# Fitting a minibinder to an Hsp90 activator homologue domain

A tryptophan on one of the target's strands lay within a site that mixed aromatic and aliphatic side chains with charged ones. The target was the Activator of Hsp90 ATPase homologue 1/2-like C-terminal domain-containing protein of *Flavihumibacter solisilvae*, and the binder was a helical protein of 72 residues.

Target sequence: MSRFMFAETTIIIHAERGRVWDILVSPDYIRSWDDLPKDFNESRLEMGTEIKWTIEPDKFTTLTVTAWEPEQYLQQSLYVSTWEKLPSPGDIAYHYILKDNGTTTLLSIRVGDFSLLSNGESFYEASVEFADRAAQKIKELAEA

Starting binder: GKKEAIEEIREALKLIAKYAAVGPGFAILGVMLKLEYEEALKRGASEEEMEKLKREVKKLLKRIYEAIKRQQ

Structure prediction before any mutation:
């Protein structure tokens, strides 16, 4: 509790917030900077949308949209099937935060808080790599 | 054998860690399988259990590879 464990990156994107937002929430764009299960067929993310990746019936992970502020904030709460306890919404989540920066957008990606897990360090380390690569890919798509 | 399965799991987990940044689901599933593998080693898990883990890890790695191709 005296230490939080968030993977975090912040990047300047030379595009407007609306462009960046569309890249964050449209499945066709998401498949370019991230991945979606083959059976995911929603036209856009929205409040409550769940994405589930499954290796075996008892070995899966989900992201659920638990906060939705168009062009400003997307929160996807994380659950992993081997966790002993289901976290409260937002406690362990992917946070995408957009702010205007003149004619550009400041994108922050935060993933955590993994300190809420007894074995969270490996999740944290993997999320650092994700956050950095995702931010760069989103920038490339937005500026193309 | 068991030694071969362990080596194959270890190498596959390394590749998963390297490439899982293509998606949060892949990154998270990779950590889940890594932690299960580490616990299985600590317990001295059977060859059968290690072979099952090997199949699961290779399945995830295959899906990561397919996702990389889609992103190109």
């Amino acid at each position: 509790m005296s230490r939080f464990m968030f993977a975090e990156t912040t990047i300047i994107i030379h595009a407007e917030r609306g462009r960046v937002w569309d890249i964050l929430v449209s499945p066709d764009y998401i498949r370019s900077w991230d991945d979606l299960p083959k059976d995911f067929n929603e036209s856009r993310l929205e409040m409550g949308t769940e994405i589930k990746w499954t290796i075996e019936p008892d070995k899966f992970t989900t992201l659920t949209v638990t906060a939705w502020e168009p062009e400003q904030y997307l929160q996807q709460s994380l659950y992993v099937s081997t966790w002993e306890k289901l976290p409260s919404p937002g406690d362990i989540a992917y946070h995408y935060i957009l702010k205007d920066n003149g004619t550009t957008t400041l994108l922050s990606i935060r993933v955590g808080d993994f300190s809420l897990l007894s074995n969270g360090e490996s999740f944290y380390e993997a999320s650092v790599e994700f956050a950095d690569r995702a931010a760069q890919k989103i920038k490339e798509l937005a500026e193309a | 054998g068991k030694k071969e399965a362990i080596e194959e799991i270890r190498e596959a987990l390394k590749l998963i860690a390297k490439y899982a940044a293509v998606g949060p689901g892949f990154a998270i599933l990779g950590v889940m399988l890594k932690l299960e593998y580490e616990e299985a080693l600590k317990r001295g898990a059977s060859e059968e259990e290690m072979e099952k883990l090997k199949r699961e890890v290779k399945k995830l790695l295959k899906r990561i590879y397919e996702a990389i191709k889609r992103q190109q």

All structures here are predictions, and the binding outcomes were computed from them rather than measured. Each mutant was built on the baseline, the best design so far, and its swaps were carried forward only if predicted binding improved.

## 1. A27P

For binding to the target, A27P was predicted to be neutral. In binder helix 2, proline rested against target Ala126, which alanine had only grazed. Binder Lys34 meanwhile lost its hydrogen bond to target Ser122.

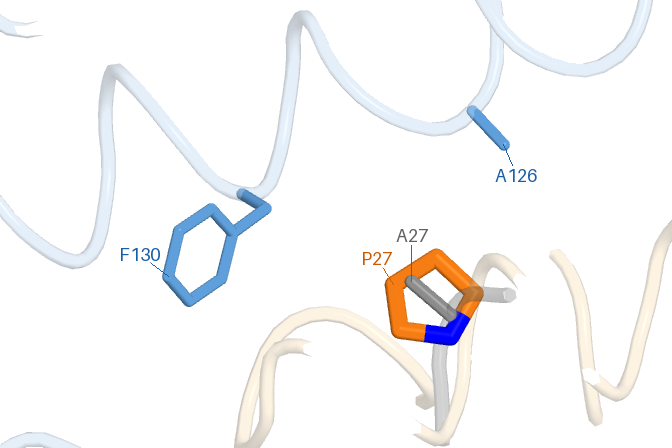
A27P beside target Ala126 and Phe130, with the old side chain gray, the new one orange and target residues blue. The close-ups each come from a single predicted structure, whose polar contacts are dashed; the discussion ignores those that don't recur across predictions.

## 2. A21R

The A21R mutant was predicted to bind more strongly and became the baseline. Like alanine, the arginine in helix 1 lay against target Arg133, but it added a backbone hydrogen bond to that residue. Such a bond needs no particular side chain, so the contacts did not fully explain the gain.

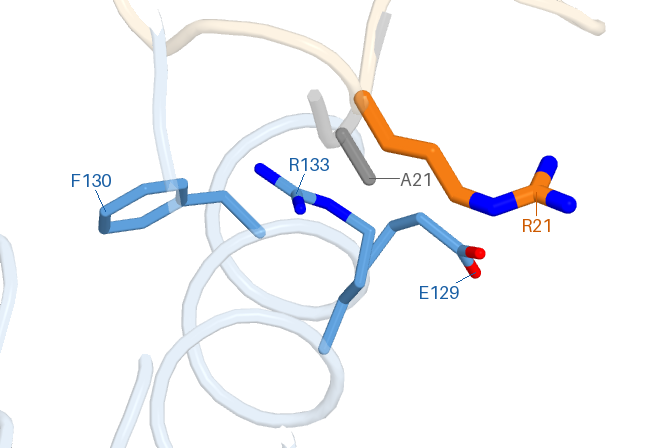
A21R with target Glu129, Phe130 and Arg133.

## 3. Q71H

With Q71H, predicted binding held. Near the end of helix 3, histidine made the same hydrogen bonds as glutamine to the backbone of target Arg31 and Asp34. One polar donor apparently stood in for another.

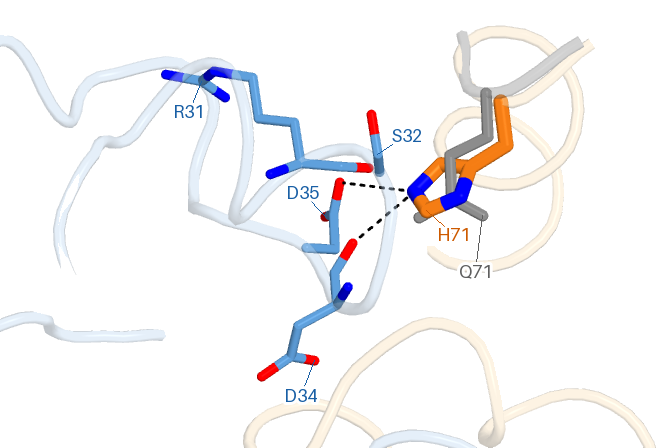
Q71H with target Arg31, Ser32, Asp34 and Asp35.

## 4. I28L

The model suggested that I28L left binding unchanged. Leucine kept isoleucine's contacts from helix 2 to target Leu78 and Phe123, while losing Thr61. This hydrophobic patch seemed to accept either branching pattern.

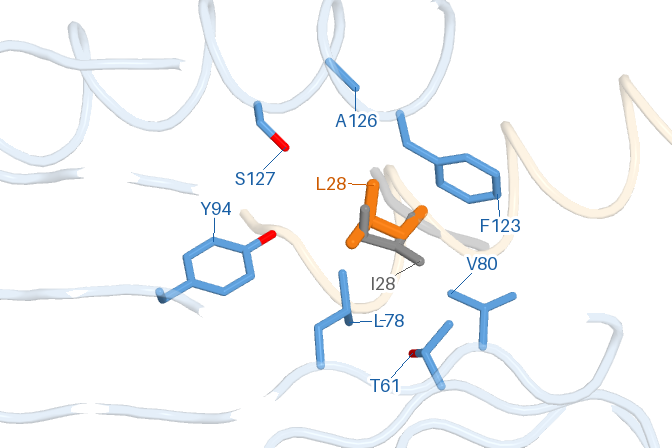
I28L among target Thr61, Leu78, Val80 and Phe123.

## 5. R21S/G25S

R21S/G25S was computed to be neutral. Binder Ser21 gave up arginine's backbone hydrogen bond and only brushed target Arg133. At the start of helix 2, Ser25 touched and hydrogen-bonded to target Trp53, which glycine had scarcely reached. A gain may have offset a loss, but the pair could not establish that.

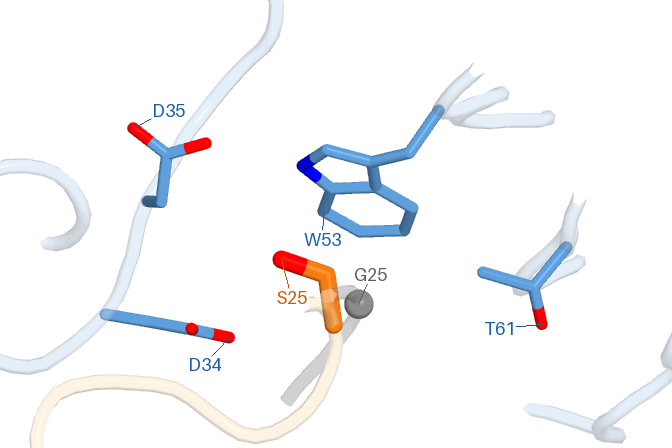
G25S with target Asp34, Asp35, Trp53 and Thr61.

## 6. E56D

The E56D mutant was expected to bind as strongly as the baseline. The shorter acid in helix 3 kept the salt bridge to target Lys59 and the contact with Ile55. It also remained near the like charge of target Glu56, so the electrostatics changed little.

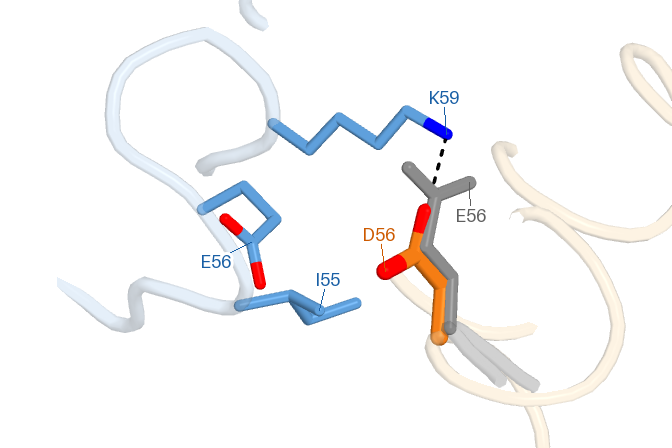
E56D with target Ile55, Glu56 and Lys59.

## 7. E36Q

Under E36Q, modelled binding held steady. In helix 2, glutamine replaced the salt bridge to target Lys59 with a hydrogen bond and lost touch with Thr82. An uncharged polar partner appeared sufficient here.

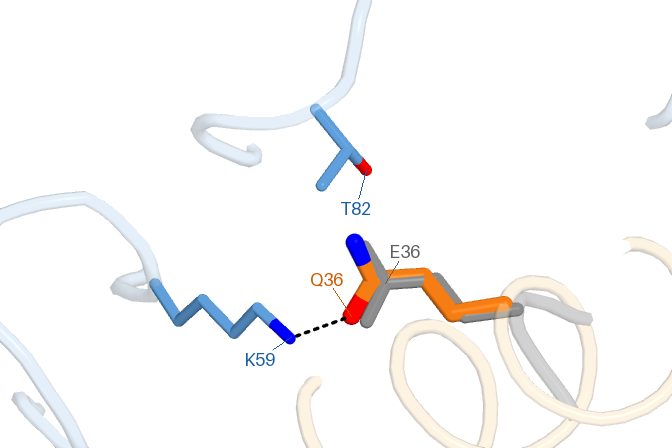
E36Q with target Lys59 and Thr82.

## 8. R21M/E56Q

The calculation indicated that R21M/E56Q weakened binding. Binder Met21 lay against target Glu129 and Arg133 without arginine's backbone hydrogen bond. Binder Gln56 escaped the repulsion from target Glu56, but traded its salt bridge to target Lys59 for a hydrogen bond. Either lost charge could have mattered, as neither swap was tested alone.

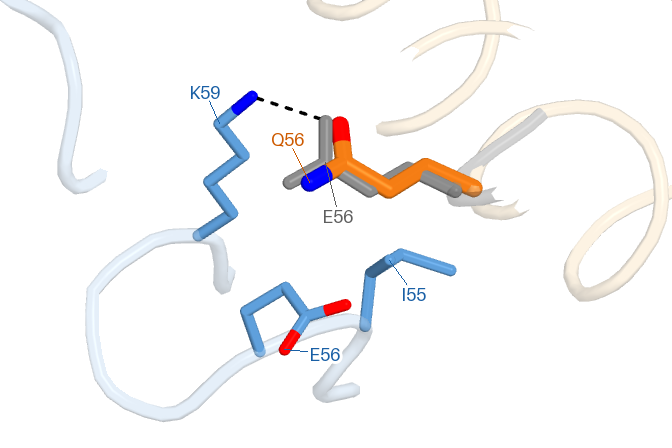
E56Q with target Ile55, Glu56 and Lys59.

## 9. G25S

On its own, G25S was predicted to be neutral. Serine again touched and hydrogen-bonded to target Trp53, while binder Glu36 lost its salt bridge to target Lys59. This result weakened the idea that Ser25 had compensated for a loss in mutant 5.

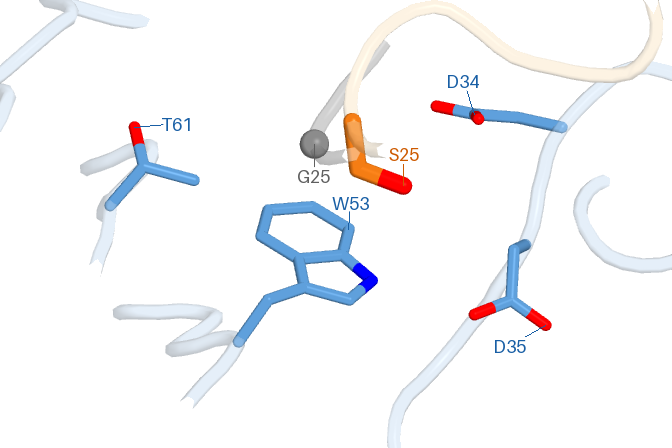
G25S with target Asp34, Asp35, Trp53 and Thr61.

## 10. A67E

The A67E mutant matched the baseline in predicted binding. Alanine in helix 3 had only skimmed target Asp35, and glutamate made similarly faint contact with Asp35 and Arg31. Binder Arg21 lost its backbone hydrogen bond to target Arg133, suggesting that this bond was dispensable.

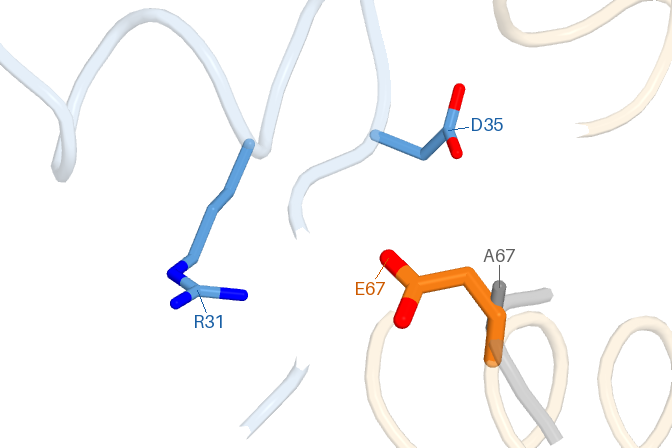
A67E near target Arg31 and Asp35.

## 11. K59Q

With K59Q, computed binding stayed level. Glutamine in helix 3 still touched target Ile55, but lost lysine's hydrogen bond to that residue's backbone and its salt bridge to target Glu56. Water competes for exposed polar groups, which may explain why these links seemed to count for little.

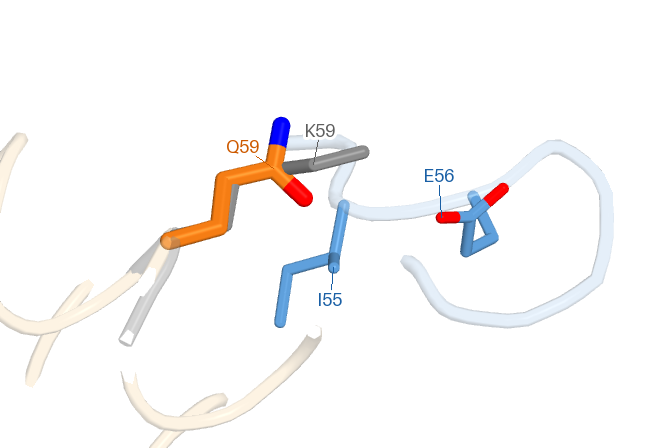
K59Q with target Ile55 and Glu56.

## 12. L35Q/L60V

The model suggested that L35Q/L60V weakened binding. In helix 2, Leu35 had touched target Asn119 and Phe123, whereas glutamine left the aromatic ring and hydrogen-bonded to Asn119. In helix 3, the smaller Val60 kept leucine's contact with target Ile55. Reduced hydrophobic burial was a plausible cause, though the loss could not be assigned to either swap.

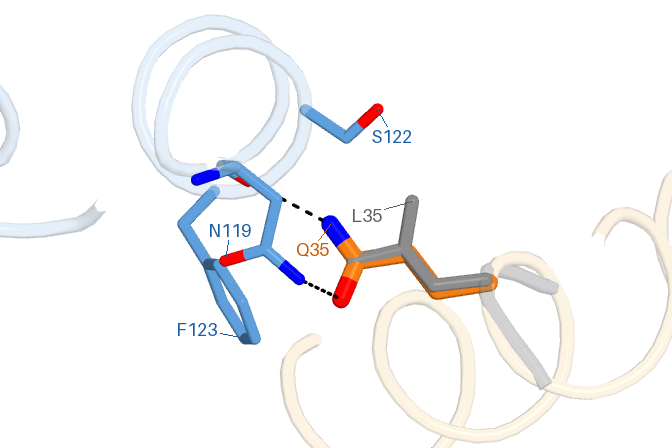
L35Q with target Asn119, Ser122 and Phe123.

## 13. P24S/A27P

For predicted binding, P24S/A27P was beneficial, and it became the baseline. In the loop before helix 2, Pro24 had rested against target Asp34, Tyr94 and Phe130. Serine kept the aromatic contacts, hydrogen-bonded to Asp34, and made backbone hydrogen bonds to Asp34 and Tyr94. Unlike proline, it has both a hydroxyl and a backbone NH to offer.

Binder Pro27 again met target Ala126. Because A27P alone had been neutral on the starting design, the gain probably came from Ser24 or from the combination. It arrived even though binder Leu29 parted from target Trp53 and binder Leu35 from target Phe123.

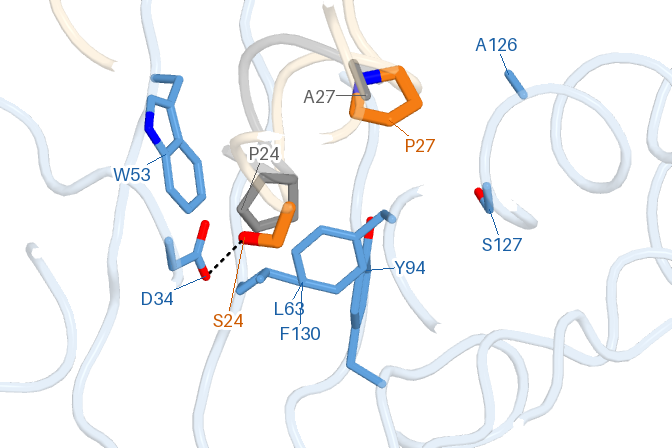
P24S/A27P with target Asp34, Tyr94, Ala126 and Phe130.

## 14. V31A

The V31A mutant was predicted to bind as well as the new baseline. Alanine in helix 2 kept valine's contacts with target Ser122 and Phe123. Binder Leu35 gained contact with both, perhaps making up for the lost bulk.

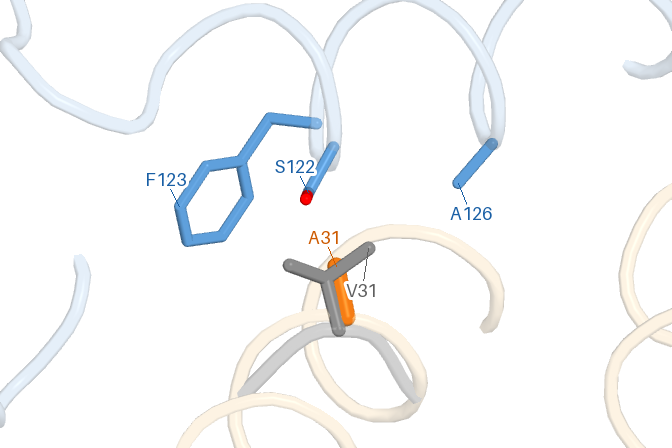
V31A with target Ser122, Phe123 and Ala126.

## 15. G25P

With G25P, predicted binding improved, and the swap joined the baseline. Glycine had hardly touched target Trp53 and Thr61, while proline settled against Trp53 and Asp35. Serine had also reached Trp53, on an earlier baseline and without benefit, so contact alone seemed insufficient. Proline's nonpolar ring may have suited the tryptophan better, and its rigidity may have steadied the first turn of helix 2.

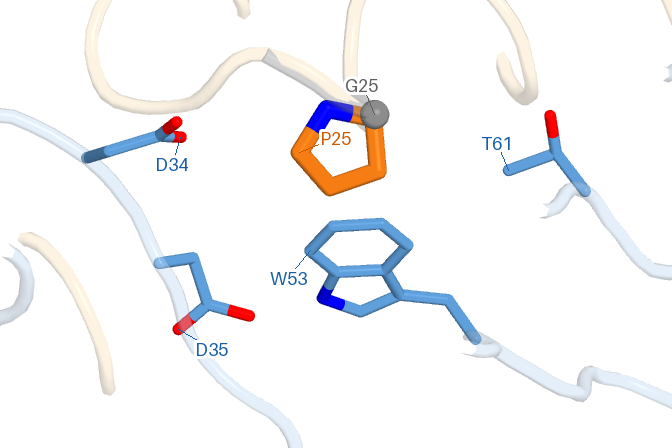
G25P with target Asp34, Asp35, Trp53 and Thr61.

## 16. L33F

The calculation indicated that L33F left binding unchanged. Leucine in helix 2 had only grazed target Lys59, whereas phenylalanine lay against both Lys59 and Ile55. Binder Leu29 and Glu56 lost their contacts with Ile55, so the ring seemed merely to take over from them.

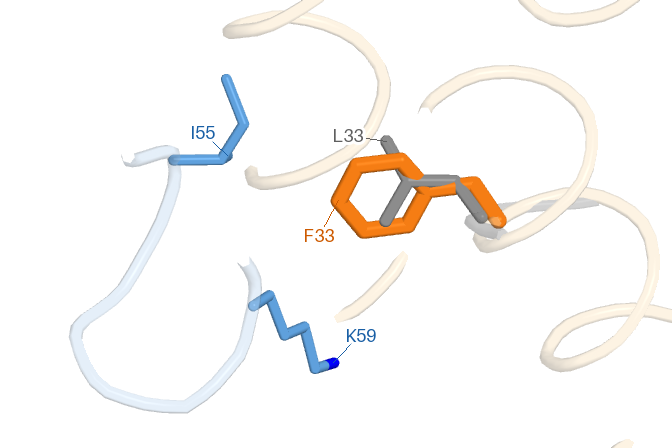
L33F with target Ile55 and Lys59.

## 17. V22A

V22A was computed to be neutral. Valine in helix 1 had leaned on target Arg133, and alanine only brushed Trp33, Asp34 and Arg133. Binder Pro25 also lost touch with target Asp35, hinting that this contact was not the source of proline's advantage.

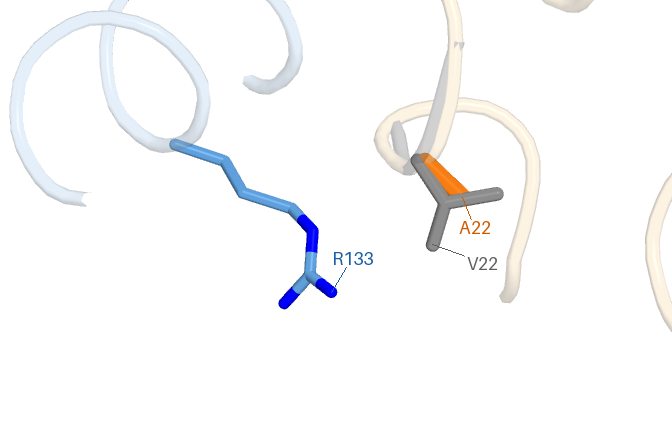
V22A beside target Arg133.

## What the target wanted

The best design was mutant 15, which carried A21R/P24S/G25P/A27P. It had a confidently modelled interface and was predicted to bind far better than the starting design.

Final binder: GKKEAIEEIREALKLIAKYARVGSPFPILGVMLKLEYEEALKRGASEEEMEKLKREVKKLLKRIYEAIKRQQ

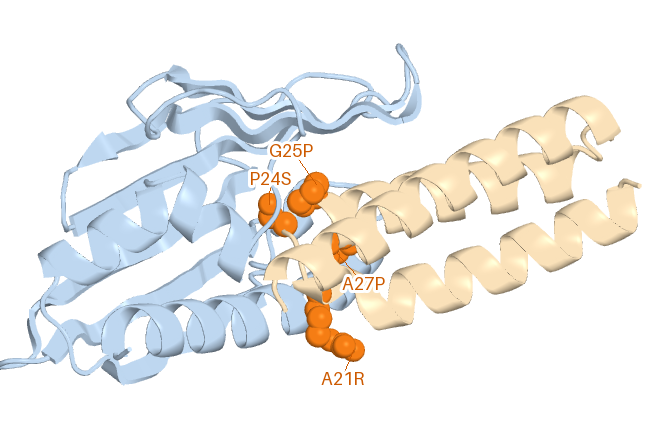
The final complex, with the target pale blue, the binder pale orange and the side chains that differ from the start as orange spheres.

The predictions favored changes around the entrance to binder helix 2. They preferred arginine at 21, which formed a salt bridge with target Glu129 in the final model, although serine was tolerated alongside G25S. They also favored a small hydrogen-bonding residue at 24, facing target Asp34 and Tyr94, together with proline at 27 against Ala126. At 25, proline was preferred beside target Trp53.

Nonpolar side chains on helix 2 supplied much of the remaining interface. Binder Ile28 and Val31 covered target Phe123 and accepted leucine and alanine, respectively. The untested binder Leu29 and Met32 lay against target Phe60 and Val80, respectively. Around the target's Glu56 and Lys59, single charges at binder positions 36 and 59 could give way to glutamine.

The predictions disfavored removing the charges at binder positions 21 and 56 together, and pairing a polar residue at 35 with a smaller one at 60. They therefore favored keeping Arg21, an acid at 56 and both leucines, while extra bulk at 33 or charge at 67 brought no computed gain.